The target is an (S)-ureidoglycine aminohydrolase cupin domain-containing protein from Chloroflexota.

Target sequence: MNASRQNITSTTVSETNLDPWPIGKENILSGDAEAYGTVLWQSKDKLLCNGVWSCTAGKFNWEYTWNETFYLTQGKMTISVNNAESTEYNAGDLVFIPNGTSTTWTIIEPVRKVFHLESETPLEF

Starting antibody Fv, with its heavy chain (HC) and light chain (LC) each numbered sequentially: VH: QVQLVESGGGVVQPGRSLRLSCAASGFDFSKFNIHWVRQAPGKGLEWVALISHDGKQKYYADSVKGRFTISRDNSKNTVYLQVNTLRAEDTALYYCARFYVLFAQSAELKKSYWGQGTLVTVSS VL: QSVLTQPPSVSAAPGQMVTISCSGSSSDDDNYVVSWYQHLPGTAPKLLIYDADKRPSGIPDRFSGSKSGTSVTLGITGLQTGDEADYYCGTHDLTTSIVVFGGGTKLTVL

The two are predicted to dock like this:
């Protein structure tokens, strides 16, 4: 029942079943930006989790309340910090975004990523 | 308003087949996974199968694997359960359901919606 | 597959409280979260509690959940005759969404 068990869990990233994780309408700036995701594993204290996320083309804001490491497996996107100059990311890129960062995401080509979240307080969704 | 309506149940002999349907309305059906859950007379709930929103992933309980096939037609907002090689122990009320999504931030996605069920009776 | 054990029945008078336990086998589970469902006669099952202790909107706060180790508990206070139902715990695999239900607990309000 609990994530403290010592079993290996795994999924094939390109084929993982994803649930709808809609981005809040107040954060959508343009396009549909339909997001989906799933969690592979979550720590018992809920400070850590990892999984798979996808999103269609669009633009949205995201205010980070956790650290995120992600690896982009598909697509093309940019991120700007505090509405500054955007940085482009493509499939194959490994990215770290620290807690407290104010970001704007632009999904240019539909993306899929593997992510790992780390929080100082339990992650509550 | 979210609704799920099952149909296609009936009385059949062992070894026969039925196709159950689940018609959905009131939500964007193509974004959601759909489950089938059954309850045999005098028994508890038993999860049966699920199909992912895009139809690419399908999972089955061991008790029905190889005999049941789940499918969906997103243009008709419908999920199907083909129930083949029916046995007496498959007698049950069959529900379809949209389960909650734990990690979505929307309160509406923290709800579960079930139909009223369609009865399958396997009797010789 | 996980085995979820619940008492087969519990009972109490109107206005009292009950708890219903749910525990998994000691064989390893892993990426599962626990939910509770109410199944009133002649109706569809209804989600009461998700992720062990969270209530969906519209569920009264007299329904509560808690978790300790591999064991989870549903609490119902201020019992009403309308609470007479079967109650199921269920585990949801975080990745596949496969569900396993407990055997159910029949609540009688006397």
């Amino acid at each position: 029942m609990n994530a403290s068990r010592q079993n290996i869990t795994s999924t094939t990233v390109s084929e993982t079943n994803l649930d709808p994780w809609p981005i809040g309408k107040e954060n959508i700036l343009s396009g549909d930006a339909e997001a989906y995701g799933t969690v592979l594993w979550q720590s018992k204290d809920k400070l850590l989790c990892n999984g798979v996320w996808s999103c269609t083309a669009g633009k949205f804001n995201w205010e980070y309340t956790w650290n995120e490491t992600f690896y982009l497996t598909q697509g093309k996107m940019t991120i700007s910090v505090n509405n500054a100059e955007s940085t482009e990311y493509n499939a194959g890129d490994l990215v770290f975004i620290p807690n407290g960062t104010s970001t704007t995401w632009t999904i240019i080509e539909p993306v899929r990523k593997v992510f790992h979240l780390e929080s100082e307080t339990p992650l509550e969704f | 308003q979210v609704q799920l309506v099952e149909s296609g149940g009936g009385v059949v002999q062992p070894g026969r087949s039925l196709r159950l349907s689940c018609a959905a309305s009131g939500f964007d059906f193509s974004k959601f996974n759909i489950h089938w859950v059954r309850q045999a007379p005098g028994k508890g709930l038993e999860w049966v199968a699920l199909i992912s929103h895009d139809g690419k992933q399908k999972y089955y309980a061991d008790s029905v694997k190889g005999r049941f096939t789940i499918s969906r037609d997103n243009s008709k907002n419908t999920v199907y359960l083909q129930v083949n090689t029916l046995r007496a122990e498959d007698t049950a009320l069959y529900y379809c359901a949209r389960f909650y999504v734990l990690f979505a931030q929307s309160a509406e996605l923290k709800k579960s919606y079930w139909g009223q069920g369609t009865l399958v009776t396997v009797s010789s | 597959q996980s085995v979820l054990t619940q008492p087969p029945s519990v009972s109490a008078a109107p206005g009292q409280m009950v708890t219903i336990s749910c525990s998994g086998s000691s064989s390893d589970d892993d990426n599962y979260v626990v939910s509770w469902y109410q199944h009133l006669p002649g109706t569809a099952p209804k989600l009461l509690i998700y992720d062990a202790d969270k209530r969906p909107s519209g569920i009264p706060d007299r329904f509560s959940g808690s978790k300790s180790g591999t064991s989870v508990t549903l609490g119902i206070t201020g019992l009403q005759t309308g609470d007479e139902a079967d109650y199921y715990c269920g585990t949801h695999d975080l990745t596949t969404s496969i569900v396993v239900f407990g055997g159910g607990t029949k609540l009688t309000v006397l």

None of these binders has been made or assayed, and every structure and binding effect is a prediction.

The first mutant combines LC Ser27→Asp in CDR-L1 with LC Thr95→Ile in CDR-L3. Ser27 has no lasting contact with the target, while Thr95 hydrogen-bonds to the backbone of target Val39 and Leu40. Do these swaps make the modelled binder stickier? No, it is about equally sticky, and the starting design remains the incumbent, the best so far. Asp27 stays clear of the target. Ile95, lacking a hydroxyl, trades the hydrogen bonds for nonpolar contact with Leu40, perhaps an even exchange.

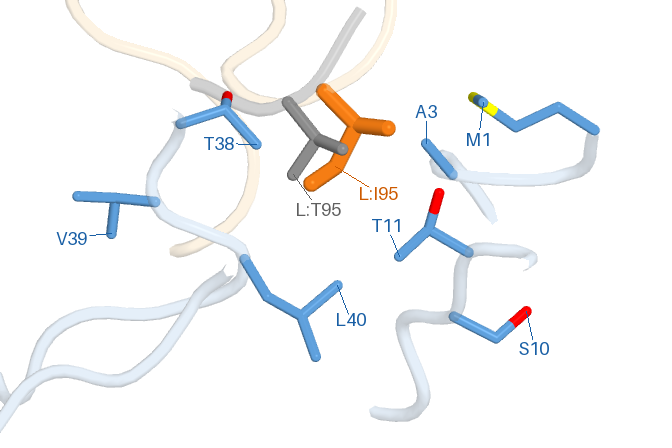
LC Thr95→Ile near target Thr11, Thr38, Val39 and Leu40, with the old side chain gray, the new one orange and target residues blue. Here and below, any dashes link polar atoms that lie close in one sampled model; the text follows the consensus of the predictions, so the two can differ.

LC Ser27→Gly removes a CDR-L1 side chain that makes no consistent contact. Is this mutant predicted to bind more strongly? No, it appears comparable and is set aside. Gly27 is also out of contact, and although LC Asn31 loses its hydrogen bond to target Thr9, position 27 seems to matter little.

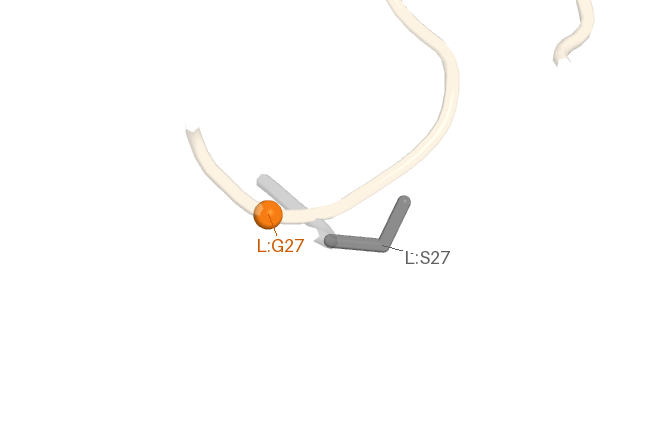
LC Ser27→Gly, with no target residue near enough to draw.

Say we engineer LC Thr95→Pro, replacing the threonine that bonds to the backbone of target Val39 and Leu40. Gain, loss or no real change in predicted binding? A gain, and this mutant becomes the incumbent. Pro95 rests against target Thr11 and Leu40, and its backbone hydrogen-bonds to Thr38 as LC Leu94 gives up that role. LC Thr96 gains a backbone bond to target Asn17, and HC Gln57 settles against target Glu15. A compact, nonpolar ring probably lets the loop sit snugly against this strand.

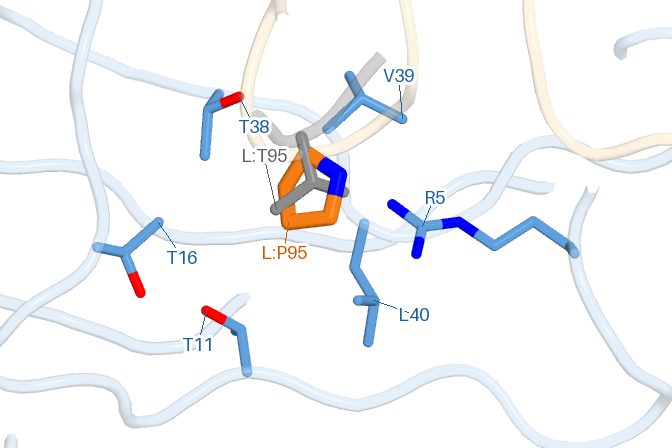
LC Thr95→Pro among target Thr11, Thr16, Thr38, Val39 and Leu40.

In CDR-H3, HC Val101 lies against target Asp19 and Pro20. What does HC Val101→Leu do to computed binding? Nothing notable, so valine stays. Leucine touches the same residues, but the binder shifts on the target. HC Ala104 meets target Trp21, while HC Lys31, His53 and Gln57 lose their packing with target Glu34, Tyr36 and Glu15, respectively. The longer side chain seems to be accommodated by moving the binder, with no net benefit.

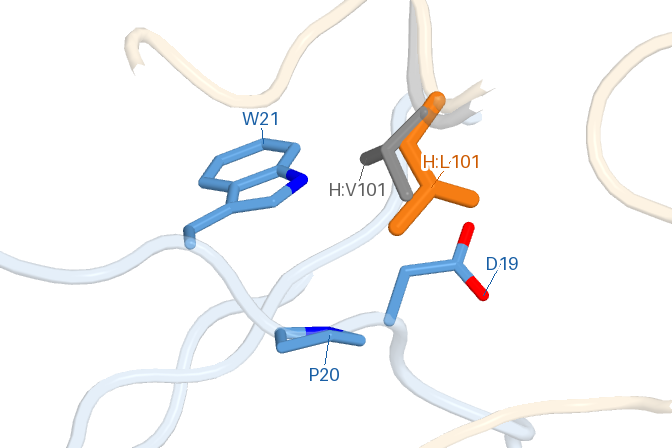
HC Val101→Leu beside target Asp19, Pro20 and Trp21.

LC Pro95 nestles against target Thr11 and Leu40 and has a backbone bond to Thr38. Is the predicted effect of LC Pro95→Met on affinity enhancing, neutral or detrimental? Strongly detrimental, and proline is retained. Methionine still reaches Thr11 and Leu40, but the bond to Thr38 is gone. Its long, flexible side chain may hold the loop away from the strand, so being hydrophobic is evidently not enough here.

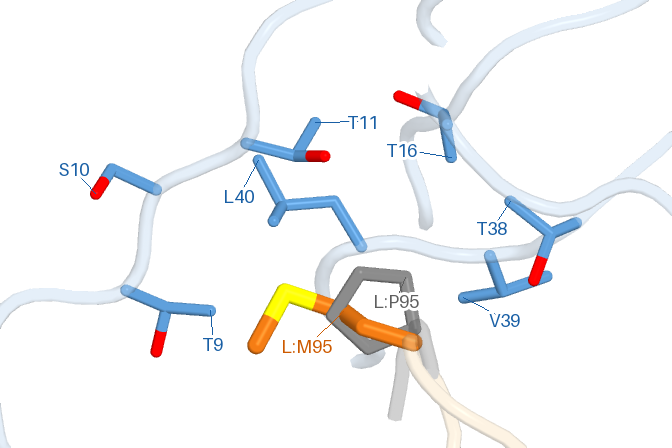
LC Pro95→Met near target Thr9, Thr11, Thr38, Val39 and Leu40.

HC Ser52 in CDR-H2 only grazes target Asn17, and HC Leu102 in CDR-H3 has no stable contact. Would HC Ser52→Gly with HC Leu102→Pro be worth keeping? Yes, predicted binding improves, and both enter the incumbent. Gly52 still grazes Asn17, and Pro102 brushes target Asp19 and Trp21. LC Leu94 gains contact with target Val39, although the salt bridge from LC Asp51 to target Lys46 and the bond from LC Thr96 to Asn17 disappear. Such light contacts hardly explain the gain. Loop shape may be responsible, but this mutant cannot assign credit to either swap.

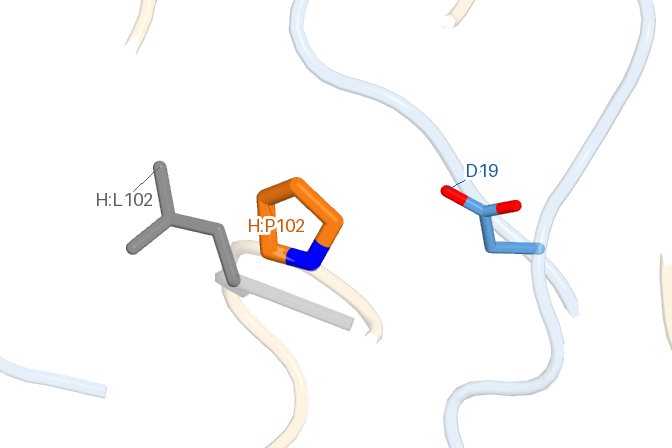
HC Leu102→Pro next to target Asp19.

In CDR-L3, LC Leu94 leans on target Val39, while LC Pro95 contacts target Thr11, Thr38 and Leu40 and bonds to Thr38 through its backbone. Do LC Leu94→Thr and LC Pro95→Ile make the modelled binder stickier? No, much less sticky, and both are dropped. Thr94 hydrogen-bonds to Thr38 and the Val39 backbone, but Ile95 keeps only Leu40. LC Ser97 gains a bond to target Asn17, while contacts with target Gln42, Lys44 and Glu124 are lost elsewhere. The new polar bonds apparently cannot replace close nonpolar packing, though either swap could be at fault.

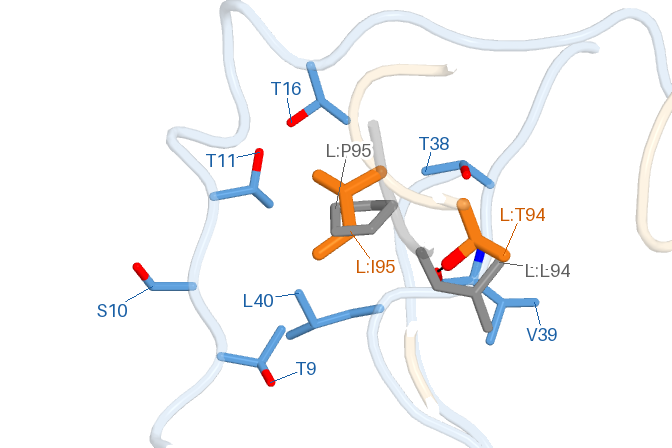
LC Leu94→Thr and LC Pro95→Ile near target Thr11, Thr38, Val39 and Leu40.

HC Phe32 in CDR-H1 sits against target Pro20, and LC Ser27 now just skims target Asn7. Is a mutant with HC Phe32→Trp and LC Ser27→Asn predicted to bind more strongly? No, it appears comparable, and the incumbent stands. Trp32 keeps the contact with Pro20, as aromatic rings often do with proline, and Asn27 has no regular partner. Hydrogen bonds appear to target Glu15, Asn17 and Leu18, but HC Phe103 loses target Trp21 and Gln42, and LC Lys54 loses its salt bridge to target Glu124. These changes may cancel.

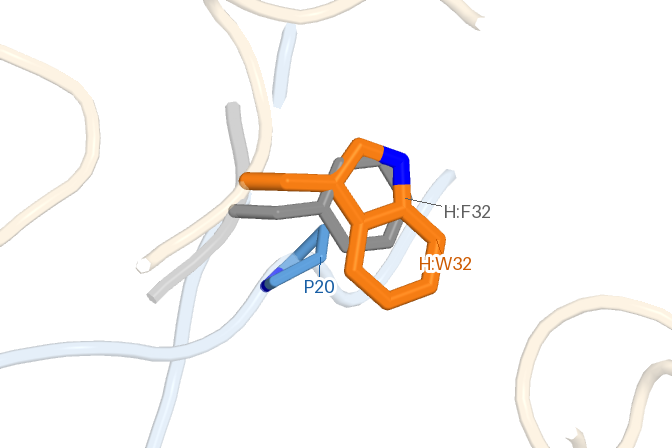
HC Phe32→Trp against target Pro20.

Suppose we introduce LC His92→Arg in CDR-L3, where the histidine makes no sustained contact. Should we expect a gain, a loss or no real change in binding? A gain is predicted, giving a new incumbent. Arg92 forms a salt bridge with target Asp19, probably because it has the reach and dependable positive charge that histidine lacks. LC Asp30 also gains a backbone-to-backbone bond with target Gln42, LC Ser97 bonds to target Asn17, and the backbone bond to target Thr38 passes from LC Pro95 to Leu94.

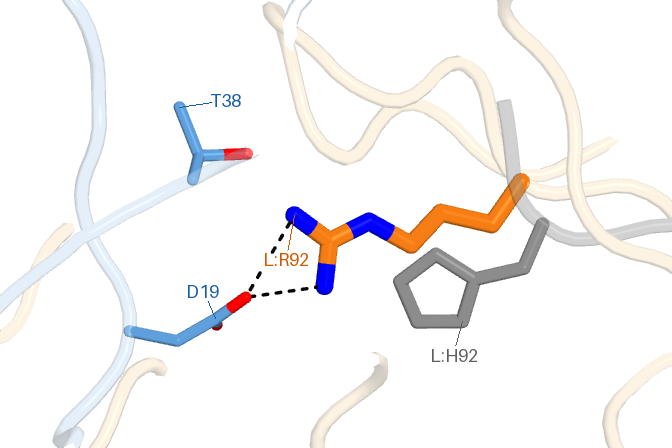
LC His92→Arg with target Asp19 and Thr38.

HC His53 in CDR-H2 rests on target Tyr36. What does HC His53→Met do to modelled binding? Binding holds steady, and histidine stays. Methionine keeps Tyr36 and extends to target Leu18 and Asp19. However, HC Lys31 loses contact with target Glu34, and LC Asp30 loses its backbone bond to target Gln42, which may offset the wider reach.

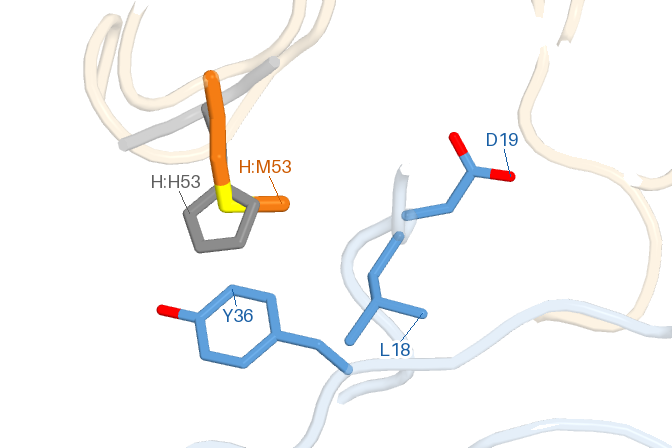
HC His53→Met among target Leu18, Asp19 and Tyr36.

LC Leu94 touches target Val39 and makes a backbone hydrogen bond to target Thr38. How should the predicted effect of LC Leu94→Ile be classified: enhancing, neutral or detrimental? Detrimental, so leucine remains. Isoleucine preserves both contacts, yet HC Phe103 loses its packing with target Gln42 and LC Asp30 its backbone bond to the same residue. Branching next to the backbone may subtly alter how the loop sits. The threonine tried here earlier shares that branching.

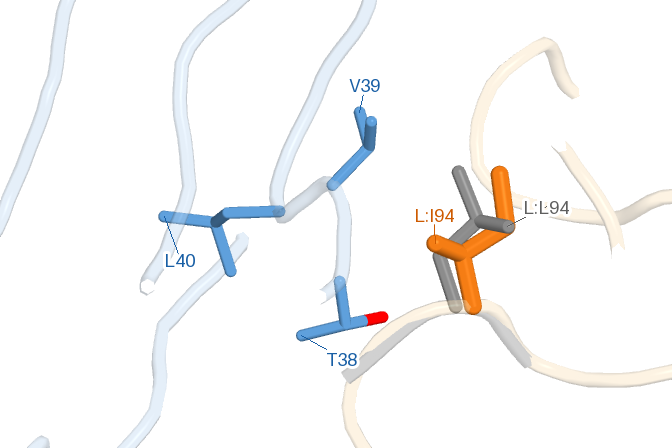
LC Leu94→Ile beside target Thr38, Val39 and Leu40.

In the incumbent, LC Pro95 lies against target Leu40. If LC Pro95→Ala were adopted, would it be worth keeping? Not especially, since predicted binding hardly changes, and proline is kept. Alanine makes only glancing contacts, with target Thr9, Ser10, Thr11, Thr16, Asn17, Val39 and Leu40. Given how methionine fared, this suggests an enclosed spot where small size matters more than proline's rigidity.

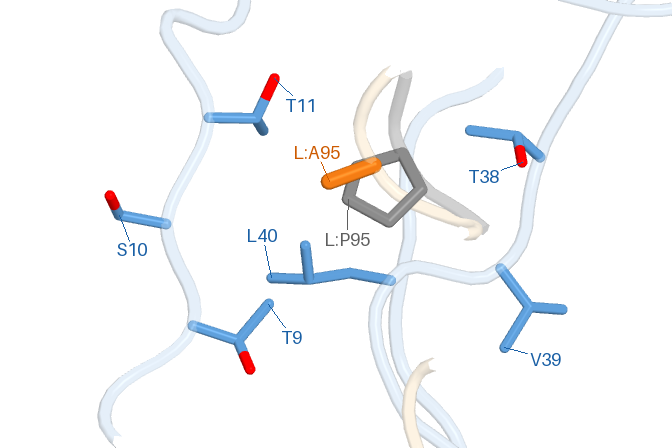
LC Pro95→Ala surrounded by target Thr9, Ser10, Thr11, Thr38, Val39 and Leu40.

LC Asp30 in CDR-L1 touches and hydrogen-bonds to target Trp41, and pairs backbones with target Gln42. LC Lys54 in CDR-L2 forms a salt bridge with target Glu124 but sits near the like charge of target Lys46. Do LC Asp30→Ser and LC Lys54→Pro make the binder stickier in the model? No, it is about as sticky, and neither is carried forward. Ser30 loses Trp41 but keeps the backbone pairing and adds a bond to the Gln42 backbone. Pro54 is out of contact, removing an attraction and a repulsion together. Each swap plausibly gives back about what it takes.

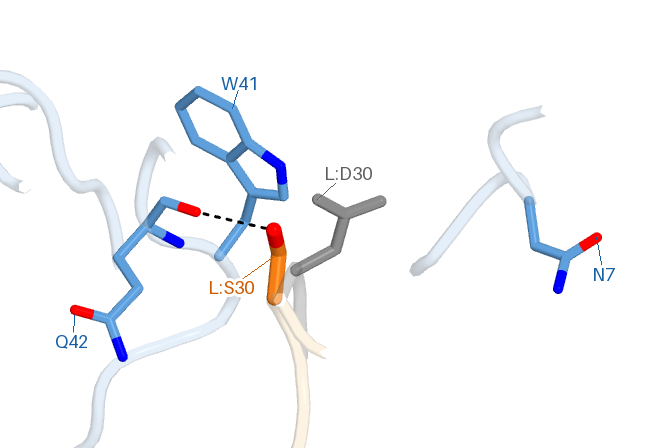
LC Asp30→Ser near target Asn7, Trp41 and Gln42.

HC Val101 still contacts target Asp19 and Pro20, but the incumbent now carries HC Gly52, HC Pro102 and LC Arg92. Is the HC Val101→Leu mutant predicted to bind more strongly in this setting? No, it appears to bind more weakly and is discarded. Leucine keeps the same partners, and LC Pro95 picks up target Thr9, but the bonds from LC Asp30 to target Gln42 and LC Ser97 to target Asn17 are lost. A swap tolerated earlier now has a cost, perhaps because the surroundings of Asp19 leave less room to adjust.

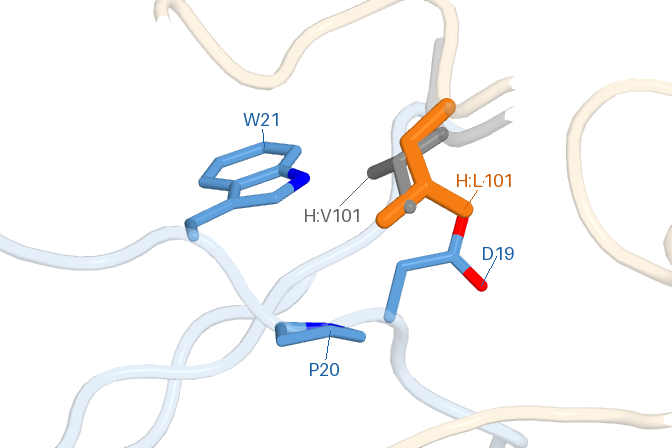
HC Val101→Leu alongside target Asp19, Pro20 and Trp21.

Say we put HC Leu50→Arg into CDR-H2, where the leucine only brushes target Asn17. Gain, loss or no real change in computed binding? A large loss, and the swap is rejected. Arg50 forms a salt bridge with target Asp19, but the binder moves, parting HC Lys31 from target Tyr36 and HC Gln57 from target Glu15. Asp19 already has LC Arg92 as a partner, so a second bulky cation probably crowds the site and costs more than its salt bridge returns.

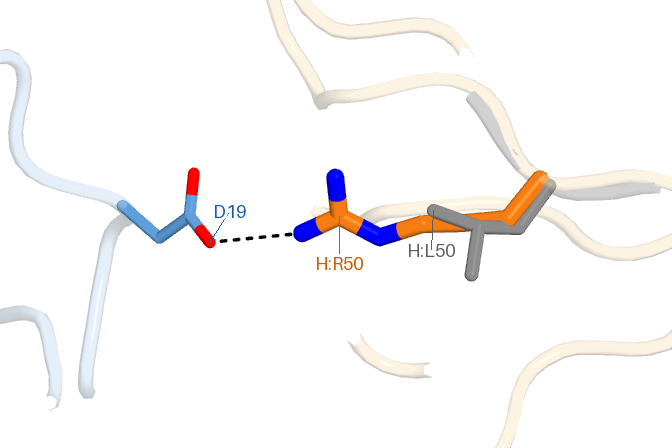
HC Leu50→Arg near target Asp19, with the old binder superimposed on the new pose.

HC Lys56 in CDR-H2 has no persistent contact, while HC Pro102 now makes a backbone hydrogen bond to target Trp21. What do HC Lys56→Arg and HC Pro102→Leu together do to predicted binding? They weaken it, and the incumbent stays. Arg56 bonds to the backbone of target Ser14 but approaches the positive charge of target Arg112. Leu102 loses the Trp21 bond and merely skims target Asp19. The bonds from LC Asp30 to target Gln42 and LC Ser97 to target Asn17 also vanish. Either the repulsion or the missing proline could be responsible.

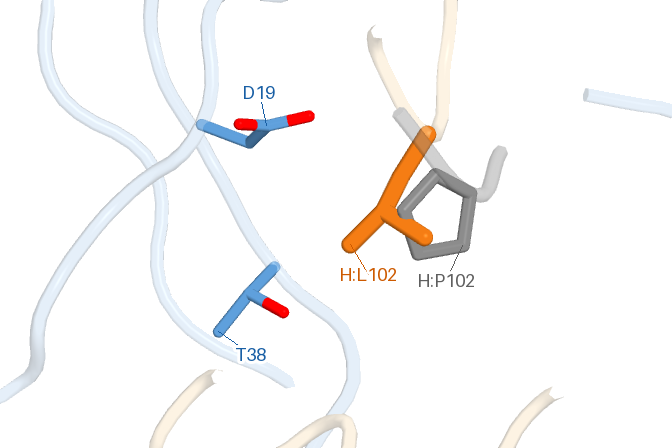
HC Pro102→Leu with target Asp19 and Thr38.

Now take HC Pro102→Leu alone, again replacing the residue whose backbone bonds to target Trp21. Is its predicted effect on affinity enhancing, neutral or detrimental? Detrimental, so proline stays. Leu102 loses that bond and only grazes target Phe125. LC Asp51 regains target Lys46 and LC Pro95 regains target Thr11, but LC Asp30, Leu94 and Ser97 lose bonds to target Gln42, Thr38 and Asn17, respectively. This isolates a contribution from Pro102, which probably holds CDR-H3 in a shape that suits both chains. The contribution of HC Gly52 remains unknown.

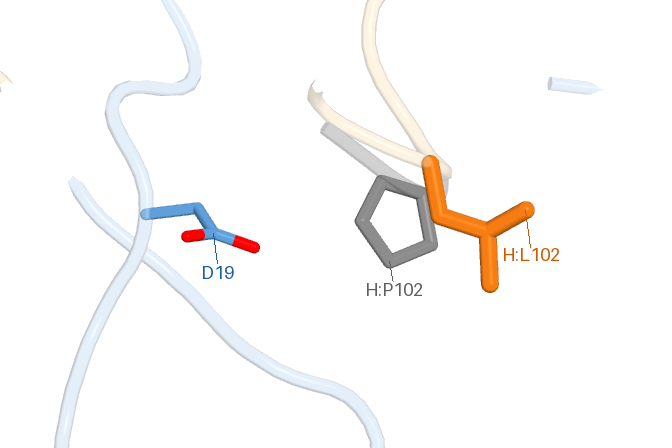
HC Pro102→Leu near target Asp19.

The best design overall carries HC Ser52→Gly, HC Leu102→Pro, LC His92→Arg and LC Thr95→Pro. It is predicted to bind far better than the starting antibody, and its interface is modelled with confidence.

Final sequence: VH: QVQLVESGGGVVQPGRSLRLSCAASGFDFSKFNIHWVRQAPGKGLEWVALIGHDGKQKYYADSVKGRFTISRDNSKNTVYLQVNTLRAEDTALYYCARFYVPFAQSAELKKSYWGQGTLVTVSS VL: QSVLTQPPSVSAAPGQMVTISCSGSSSDDDNYVVSWYQHLPGTAPKLLIYDADKRPSGIPDRFSGSKSGTSVTLGITGLQTGDEADYYCGTRDLPTSIVVFGGGTKLTVL

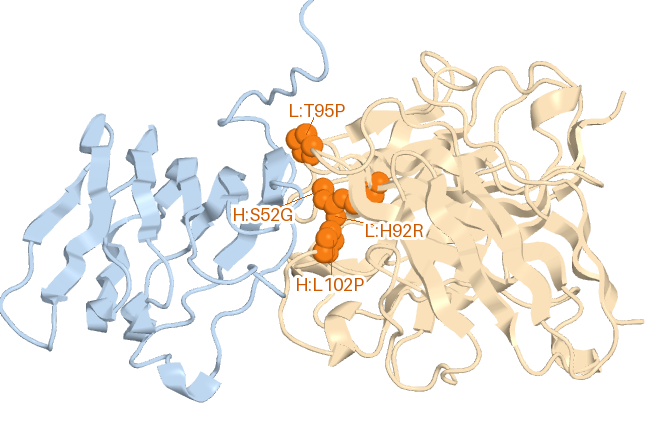
The final complex, with the target pale blue, the binder pale orange and the side chains that differ from the start as orange spheres.

On the target loop from Glu15 to Pro22, the predictions favor one long cation, LC Arg92, for Asp19, with proline at HC 102 and the compact valine at HC 101. Along the target strand from Thr38 to Gln42, they favor leucine at LC 94 and a small nonpolar residue, proline or alanine, at LC 95.

Around these positions, the modelled interface rests on aromatic side chains, with HC Phe32 on target Pro20 and HC Phe103 against target Trp21, Val39, Gln42 and Phe125, though Phe103 was never varied. Hydrogen bonds from HC Asn33 and Gln57 and LC Asp30, Asn31 and Ser97 add to it. LC 27 seems tolerant, and HC 53 accepts histidine or methionine against target Tyr36.

The predictions argue against methionine at LC 95, isoleucine at LC 94, leucine at HC 101 or 102, and a second arginine reaching target Asp19 from HC 50. They favor a new contact mainly when it leaves the rest of the interface seated.